# Nanobody substitutions against an alpha-D-phosphohexomutase C-terminal domain

A helical glutamate, surrounded by residues from two nanobody loops, marks this site on an alpha-D-phosphohexomutase C-terminal domain-containing protein from Gammaproteobacteria. An acidic loop and a strand lie beside it. All structures and binding outcomes here are computed, not measured.

Target sequence: MIPGSIADLLANFPTSVATPEIHVAVKDSEKFSLIETLLETADFEDATLTTIDGLRVDFADGWGLVRASNTEPALTLRFEADSDESLENIKSAFRELLQEVKSDLNFE

Starting nanobody: QVQLVESGGGLVQAGGSLRLSCAASGSIFSILRMGWYRQAPGKQRELVATIYSSGRLKYADSVKGRFTISRDNAKNTVYLQMNSLKPEDTAVYYCRHVLEQDYVLKYYWGQGTQVTVSS

Here is the predicted structure of the unmutated complex.
């Protein structure tokens, strides 16, 4: 008797993709004011935006987070999504937001 | 829980001026920005002007130099002074506020006011 393949079992589980923590260097004196400016600037009407720890945006297919690092002169970002395409779309949305606030901010 | 009431729209000749007002009432907590959008028939709604809580301003290129956004924080009111109006400015103008309440951003729209610019 041969049991069903492990590949068949794994095909039925939901998958997601995530980034490691991403660091964007900024002046330490600016990191909190940049978060404040990101909060007032962000506009994702089809998403839920929460502000308890930086800016978190929950889309239908994933989420992104940007916050000030407690330990470094940096902003930190994290992303997770249902697919690589969704992940890149969410990253691009945050990249555009960062660059609207300060044009030289970038990651990846 | 927040209501936006717009006023000041109407019919005006090209070259004329109008001043729109938008008063907010209700449980207003932390306003992050106030702004104006417009939608002409058959077109998508577009940003006209925004004033952020910091005092930063943003204008659509098509209105720079002709329109001025301002606010009265004591009255929770935002204004749009529209000068040198053109027929292309004909649209429904919507007031929009973005607030932070309980660590969540909330978006509020007015019902819109018609601006018609005749040639």
């Amino acid at each position: 008797m041969i049991p069903g393949s492990i590949a068949d079992l794994l095909a039925n589980f939901p998958t997601s993709v995530a980034t490691p923590e991403i660091h964007v260097a900024v002046k330490d004196s600016e990191k909190f004011s940049l978060i404040e400016t990101l909060l007032e600037t962000a506009d994702f009407e089809d998403a839920t935006l929460t502000t308890i720890d930086g800016l978190r945006v929950d889309f239908a297919d994933g989420w992104g987070l940007v916050r000030a690092s407690n330990t470094e002169p940096a902003l930190t970002l994290r992303f997770e999504a249902d697919s690589d395409e969704s992940l890149e779309n969410i990253k691009s949305a945050f990249r555009e937001l960062l660059q609207e606030v300060k044009s030289d901010l970038n990651f990846e | 829980q927040v209501q936006l009431v717009e006023s000041g729209g109407g019919l005006v000749q090209a070259g004329g001026s109008l001043r729109l007002s938008c008063a907010a009432s209700g449980s207003i907590f932390s306003i992050l920005r106030m702004g104006w959008y417009r939608q002409a028939p058959g077109k998508q709604r577009e940003l006209v002007a925004t004033i952020y809580s910091s005092g930063r301003l943003k204008y659509a290129d098509s209105v720079k130099g002709r329109f001025t956004i301002s606010r009265d924080n004591a009255k929770n009111t935002v204004y749009l002074q529209m000068n040198s109006l053109k027929p292309e400015d004909t649209a429904v103008y919507y007031c929009r506020h973005v607030l932070e309440q309980d660590y969540v951003l909330k978006y509020y729209w007015g019902q819109g006011t018609q601006v018609t610019v005749s040639s």

Numbering is sequential along each chain, with no antibody scheme. The binder's CDR1 and CDR2 gather around that glutamate, target Glu40, while CDR3 meets target Asp43 and Glu45 and pairs with the strand at Leu49 and Thr51. Each variant is compared with the parent sequence, the best design so far, and replaces it only if predicted to bind better.

## Tyr52 to Thr

In our computational screen, Tyr52 to Thr is predicted to leave binding essentially unchanged. This CDR2 tyrosine rests against target Glu40, and threonine keeps that contact while adding a hydrogen bond. Binder Arg56 loses its salt bridge to Glu40 and Ser53 its backbone bond, so gains and losses may cancel.

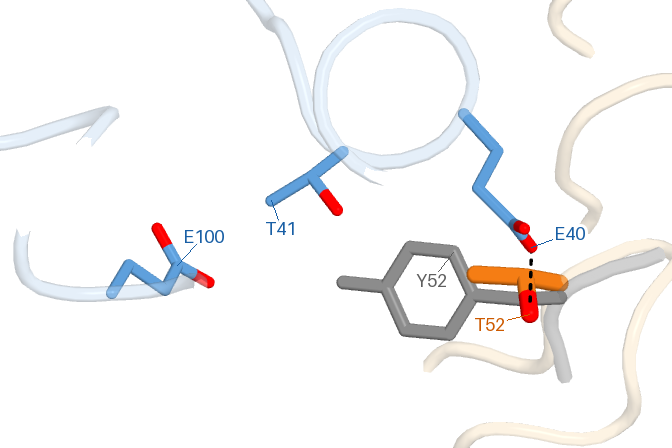
Tyr52 to Thr near target Glu40, Thr41 and Glu100, with the old side chain gray, the new one orange and target residues blue. Here and below, any dashes link polar atoms that lie close in one sampled model; the discussion ignores those that don't recur across predictions.

## Arg56 to Ile and Tyr103 to Ser

With Arg56 to Ile and Tyr103 to Ser, the binder is expected to bind far less tightly. In CDR2, arginine forms a salt bridge with target Glu40 and a hydrogen bond to Thr41, neither of which isoleucine can make. In CDR3, serine keeps the backbone bonds to target Thr51 but no longer packs against it. The lost arginine contacts are the likelier cause, though the pair cannot settle that.

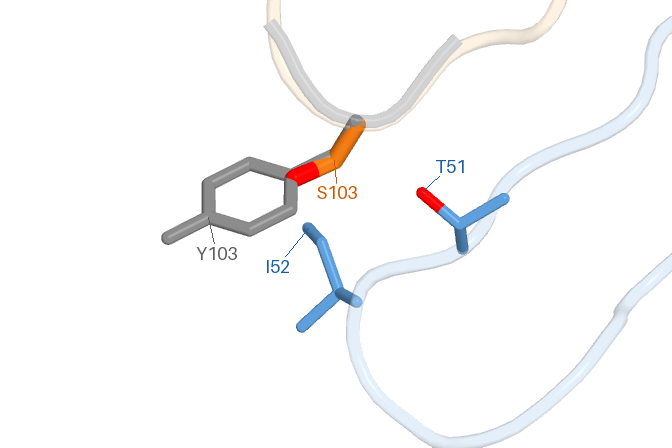
Tyr103 to Ser beside target Thr51 and Ile52.

## Arg56 to Lys

The predicted outcome of Arg56 to Lys is a large loss of binding. Lysine gives up both target Glu40 and Thr41 and only grazes target Glu100, while binder Ser53 loses its backbone bond to Glu40. Positive charge is evidently insufficient: the site probably needs the reach and multiple hydrogen-bond donors of arginine.

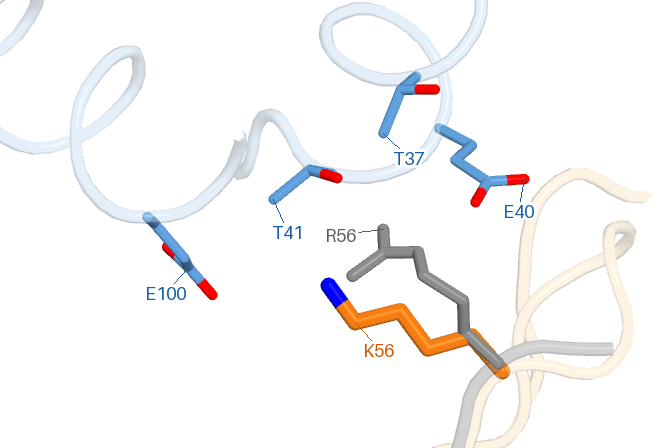
Arg56 to Lys among target Thr37, Glu40, Thr41 and Glu100.

## Arg33 to Met

The Arg33 to Met variant is predicted to bind less strongly than the parent sequence. This CDR1 arginine bonds to the backbone of target Glu40 and Ala42 and forms a salt bridge with Asp43. Methionine merely brushes Glu40, and binder Leu32 and Ser53 each lose a contact there. The exposed backbone at this helix end probably favors a hydrogen-bond donor.

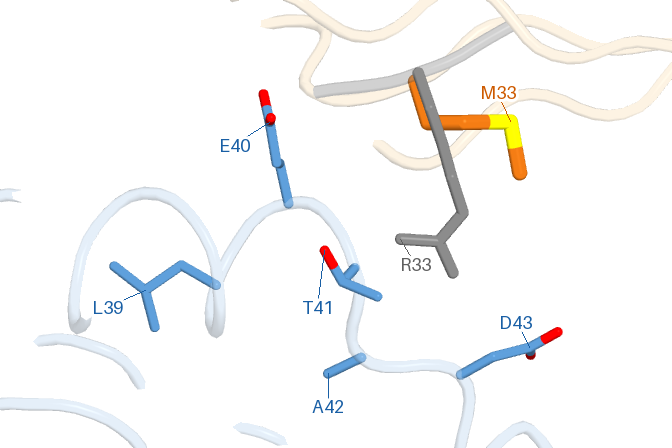
Arg33 to Met beside target Leu39 through Asp43.

## Tyr103 to Phe

Tyr103 to Phe is predicted to make no real difference to binding. Phenylalanine loses the side-chain packing against target Thr51 but retains the backbone bonds to it and the contact with target Ile52. The CDR3 hydroxyl therefore appears dispensable.

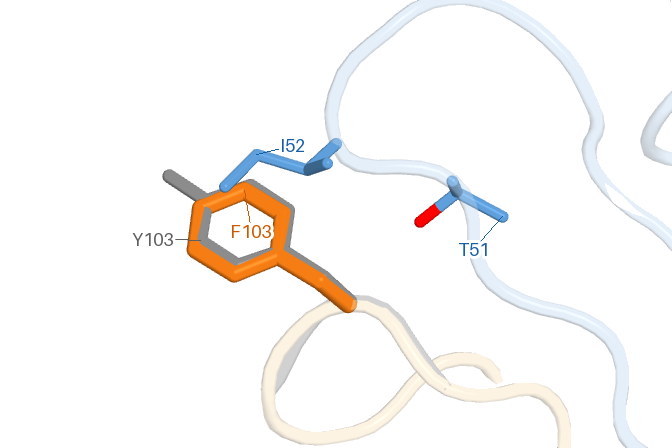
Tyr103 to Phe beside target Thr51 and Ile52.

## Ser53 to Thr and Arg56 to Pro

With Ser53 to Thr and Arg56 to Pro, binding is expected to be much weaker. Threonine keeps the backbone bond to target Glu40 but loses serine's side-chain bond. Proline makes no lasting target contact and may also distort CDR2. The result fits the other Arg56 replacements, leaving threonine's share unknown.

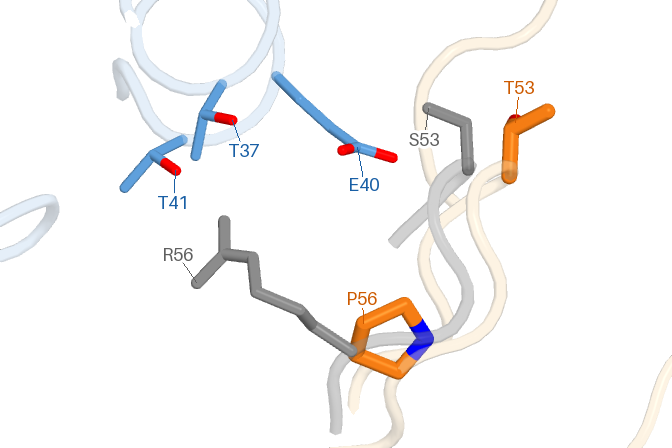
Ser53 to Thr and Arg56 to Pro near target Thr37, Glu40 and Thr41.

## Met34 to Gln and Glu100 to Asn

The computed outcome of binder Met34 to Gln and Glu100 to Asn is a gain in binding, and both enter the parent sequence. Position 34, in CDR1, has no steady target contact before or after. In CDR3, asparagine hydrogen-bonds to and touches target Thr51 just as glutamate does. Framework Trp109 gains packing against target Glu45, but the contacts do little to explain the gain, and neither substitution can take sole credit.

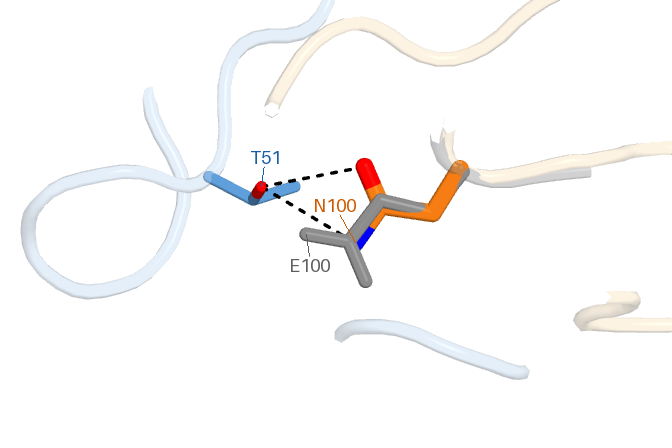
Binder Glu100 to Asn beside target Thr51.

## Tyr52 to Phe and Ser54 to Asp

The variant with Tyr52 to Phe and Ser54 to Asp is predicted to bind far less strongly than the parent sequence. Serine bonds to target Glu40 through both backbone and side chain, whereas aspartate loses those bonds and brings a like charge close. Phenylalanine keeps tyrosine's contact with Glu40 but not the one with target Thr41, and binder Arg56 loses its Thr41 bond. Repulsion is a plausible cause, though it is not isolated.

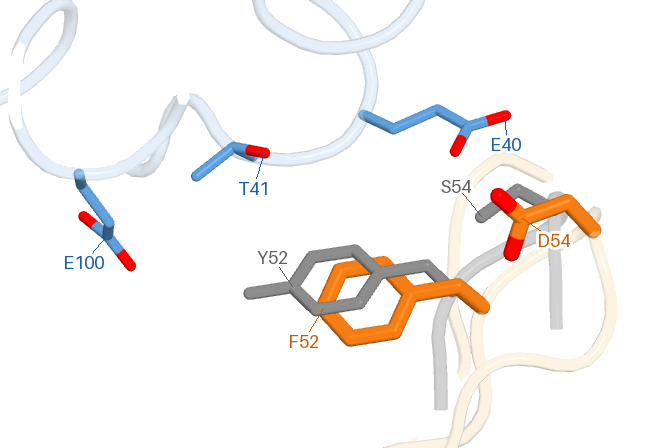
Tyr52 to Phe and Ser54 to Asp near target Glu40, Thr41 and Glu100.

## Tyr52 to Trp

In the screen, Tyr52 to Trp is predicted to weaken binding sharply. Tryptophan stays against target Glu40 and adds a bond to its backbone, but leaves Thr41. Binder Ser53 and Ser54 both lose their backbone bonds to Glu40, and Leu32 loses contact with it. Since threonine is tolerated here, the larger ring probably crowds the surrounding network.

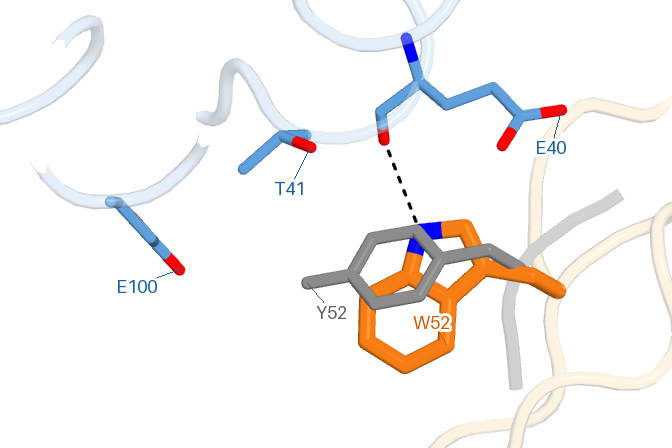
Tyr52 to Trp near target Glu40, Thr41 and Glu100.

## Tyr107 to Phe

With Tyr107 to Phe, the binder is expected to bind about as tightly. The CDR3 ring still lies against target Glu45, but its hydrogen bond to the Phe44 backbone disappears, as does binder Ser53's backbone bond to Glu40. The hydroxyl seems to contribute little.

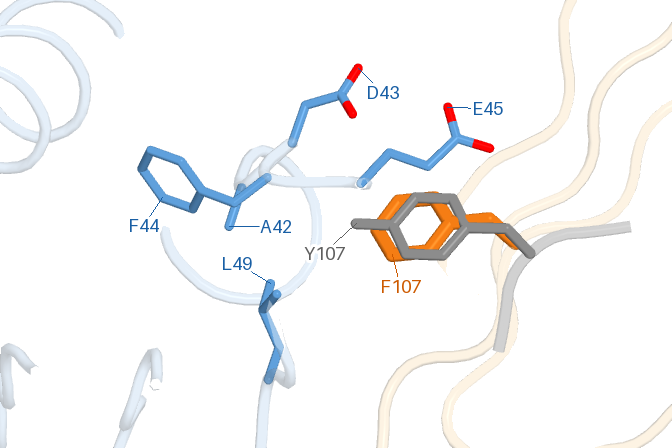
Tyr107 to Phe near target Asp43, Phe44, Glu45 and Leu49.

## Leu105 to Ile

The predicted outcome of Leu105 to Ile is stronger binding, and isoleucine joins the parent sequence. Both CDR3 residues pair with the backbone of target Leu49 and pack against it, and isoleucine also reaches Thr51. Binder Leu32 gains contact with target Leu39, and Arg96 packs against target Glu45. Leucine touches Thr51 in some earlier variants without evident benefit, so the advantage may lie in a beta-branched side chain suiting the strand pairing.

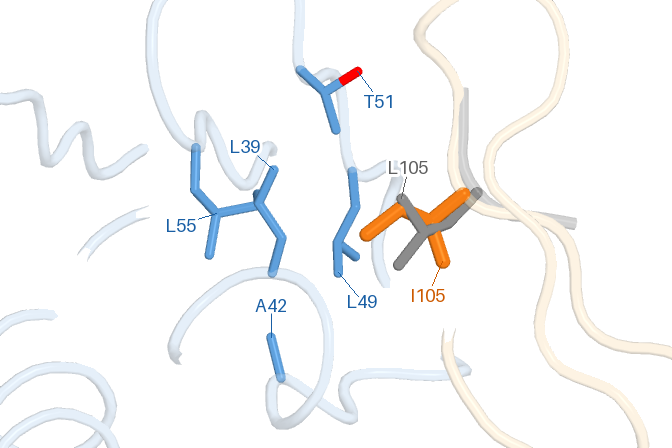
Leu105 to Ile among target Leu39, Leu49, Thr51 and Leu55.

## Arg33 to Tyr and Val104 to Ile

The variant with Arg33 to Tyr and Val104 to Ile is predicted to bind less strongly than the parent sequence. Tyrosine leans on target Glu40 but replaces none of arginine's polar bonds, and binder Leu32 loses both Leu39 and Glu40. CDR3 position 104 only skims the target strand with either side chain. The resemblance to methionine at position 33 points to tyrosine, without proving it responsible.

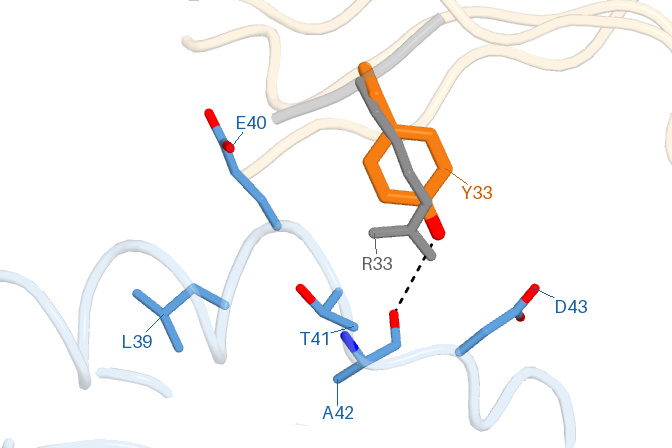
Arg33 to Tyr beside target Leu39 through Asp43.

## Arg33 to His

Arg33 to His is predicted to leave binding about the same. Histidine gives up target Ala42 and the Asp43 salt bridge but keeps the bond to the Glu40 backbone, which methionine and tyrosine both lack. Binder Tyr37 picks up a hydrogen bond to Asp43. The Glu40 backbone bond may thus matter more than the charge.

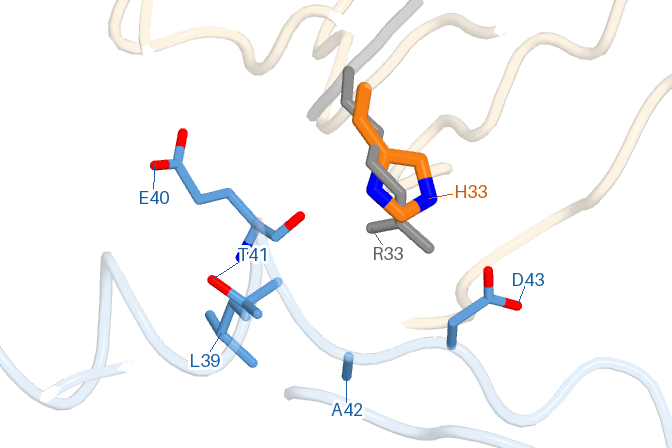
Arg33 to His beside target Leu39 through Asp43.

## Asn100 to Glu and Ile105 to Leu

With Asn100 to Glu and Ile105 to Leu, the binder is expected to bind less tightly. These reversions leave Gln34 as the only change from the start. Position 100 keeps its contacts with target Thr51, but leucine no longer reaches that residue, and binder Leu32 loses target Leu39 and Glu40. This agrees with isoleucine's earlier advantage without separating out any effect of glutamate.

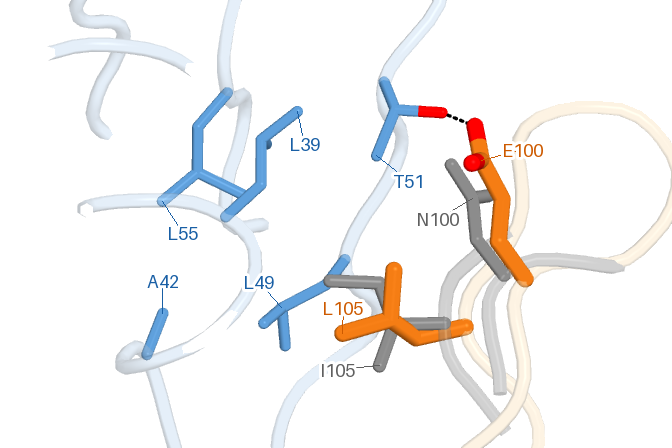
Asn100 to Glu and Ile105 to Leu near target Leu39, Leu49, Thr51 and Leu55.

## Leu32 to Trp and Ser53 to Asn

The computed outcome of Leu32 to Trp and Ser53 to Asn is a large loss of binding. In CDR1, tryptophan retains leucine's contacts with target Leu39 and Glu40. Asparagine, however, forfeits both of serine's hydrogen bonds to Glu40. That is the more visible damage, although tryptophan's bulk may contribute.

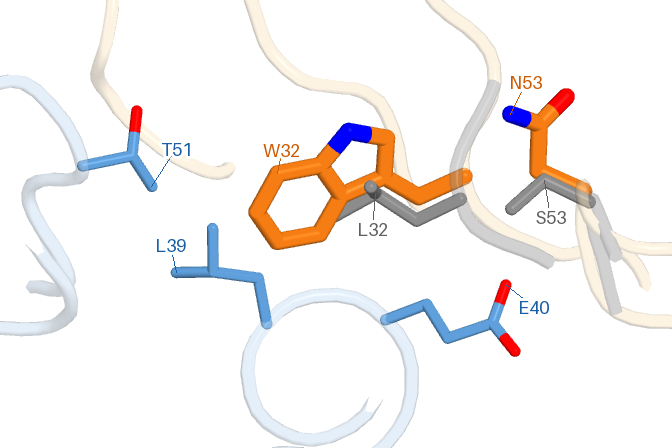
Leu32 to Trp and Ser53 to Asn near target Leu39, Glu40 and Thr51.

## Arg33 to Asn

The Arg33 to Asn variant is predicted to bind more strongly than the parent sequence and replaces it. Like histidine, asparagine keeps the bond to the target Glu40 backbone and gives up Ala42 and Asp43, while binder Tyr52 regains contact with Thr41. A short amide may make that bond with less crowding or loss of flexibility, but the contacts do not explain its edge over histidine.

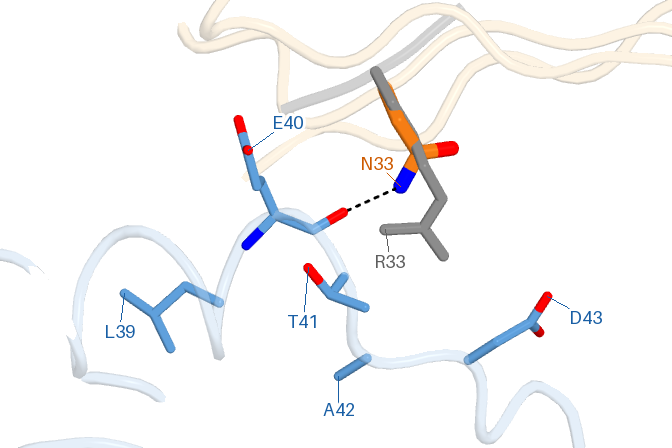
Arg33 to Asn beside target Leu39 through Asp43.

## Leu32 to Ile

In the screen, Leu32 to Ile is predicted to weaken binding. Isoleucine still touches target Glu40 but no longer Leu39, and binder Tyr52 and Asn100 lose packing against target Thr41 and Thr51, respectively. Branching nearer the backbone seems to fit this helix surface less well.

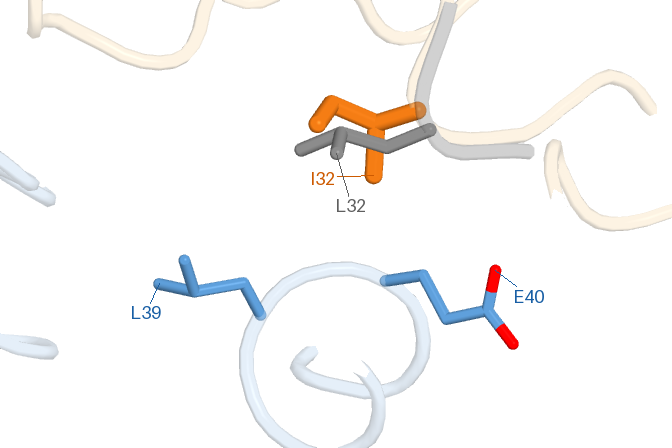
Leu32 to Ile beside target Leu39 and Glu40.

## Ser53 to Tyr and Ile105 to Leu

With Ser53 to Tyr and Ile105 to Leu, binding is expected to be weaker. Tyrosine keeps the backbone bond to target Glu40 but loses the side-chain bond. Leucine again falls short of target Thr51, and binder Leu32 loses Leu39. Leucine is already the less favored residue at 105, so tyrosine's own cost is uncertain.

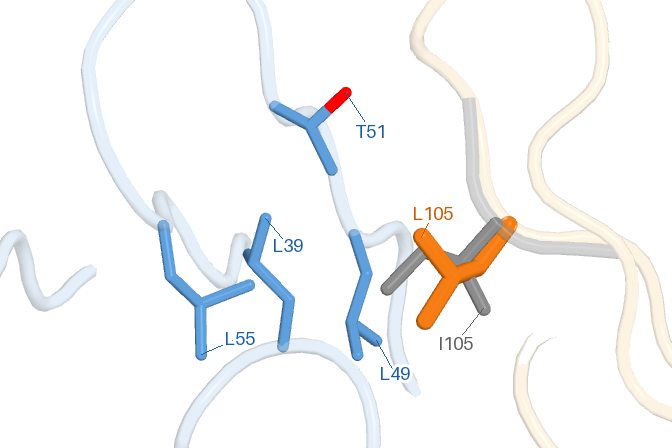
Ile105 to Leu among target Leu39, Leu49, Thr51 and Leu55.

## Asn100 to Asp

The predicted outcome of Asn100 to Asp is no real change in binding, so asparagine stays. Aspartate preserves both the hydrogen bond and the packing with target Thr51. Its tolerance argues against removal of negative charge as the reason for the earlier gain involving this position.

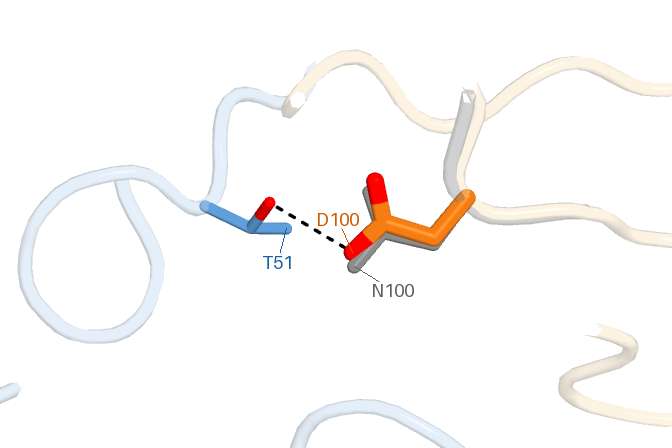
Asn100 to Asp beside target Thr51.

## The resulting design

The best design combines Arg33 to Asn, Met34 to Gln, Glu100 to Asn and Leu105 to Ile. It is predicted to bind far better than the start, with a confidently modelled interface.

Final nanobody: QVQLVESGGGLVQAGGSLRLSCAASGSIFSILNQGWYRQAPGKQRELVATIYSSGRLKYADSVKGRFTISRDNAKNTVYLQMNSLKPEDTAVYYCRHVLNQDYVIKYYWGQGTQVTVSS

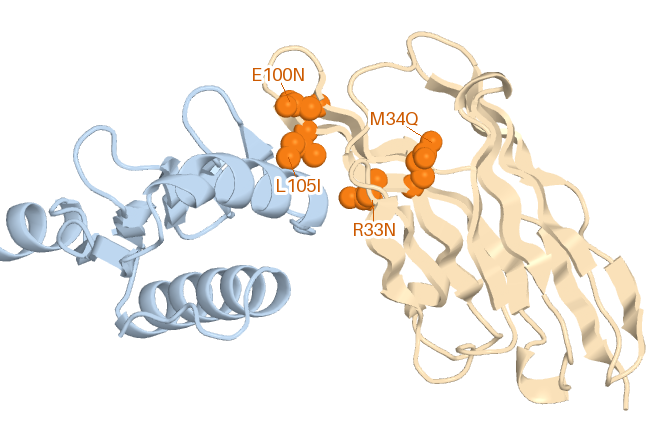
The whole final complex, with the target pale blue, the binder pale orange and side chains that differ from the start as orange spheres.

## What the target wants from a binder

The predictions favor a close polar network around target Glu40. Binder Arg56 bridges Glu40 and Thr41, and serines at 53 and 54 supply further hydrogen bonds, although both are changed only in pairs. Position 33 needs a donor to the Glu40 backbone, with asparagine the best tried. Leucine at 32 covers target Leu39, and position 52 accepts tyrosine or threonine.

Along the target strand, the predictions favor CDR3 backbone pairing, with isoleucine at 105 against Leu49 and Thr51. Binder position 100 accepts asparagine or aspartate, and the rings at 103 and 107 can each do without a hydroxyl. Salt bridges from binder Arg96 to target Asp43 and Glu45, and from Lys58 to target Glu100, remain in the final design but are untested.

The predictions argue against replacing Arg56, even with lysine, and against tryptophan at 52, isoleucine at 32 or methionine at 33. On the weaker evidence of paired substitutions, they also disfavor tyrosine at 33, larger residues at 53 and an acidic residue at 54 facing target Glu40.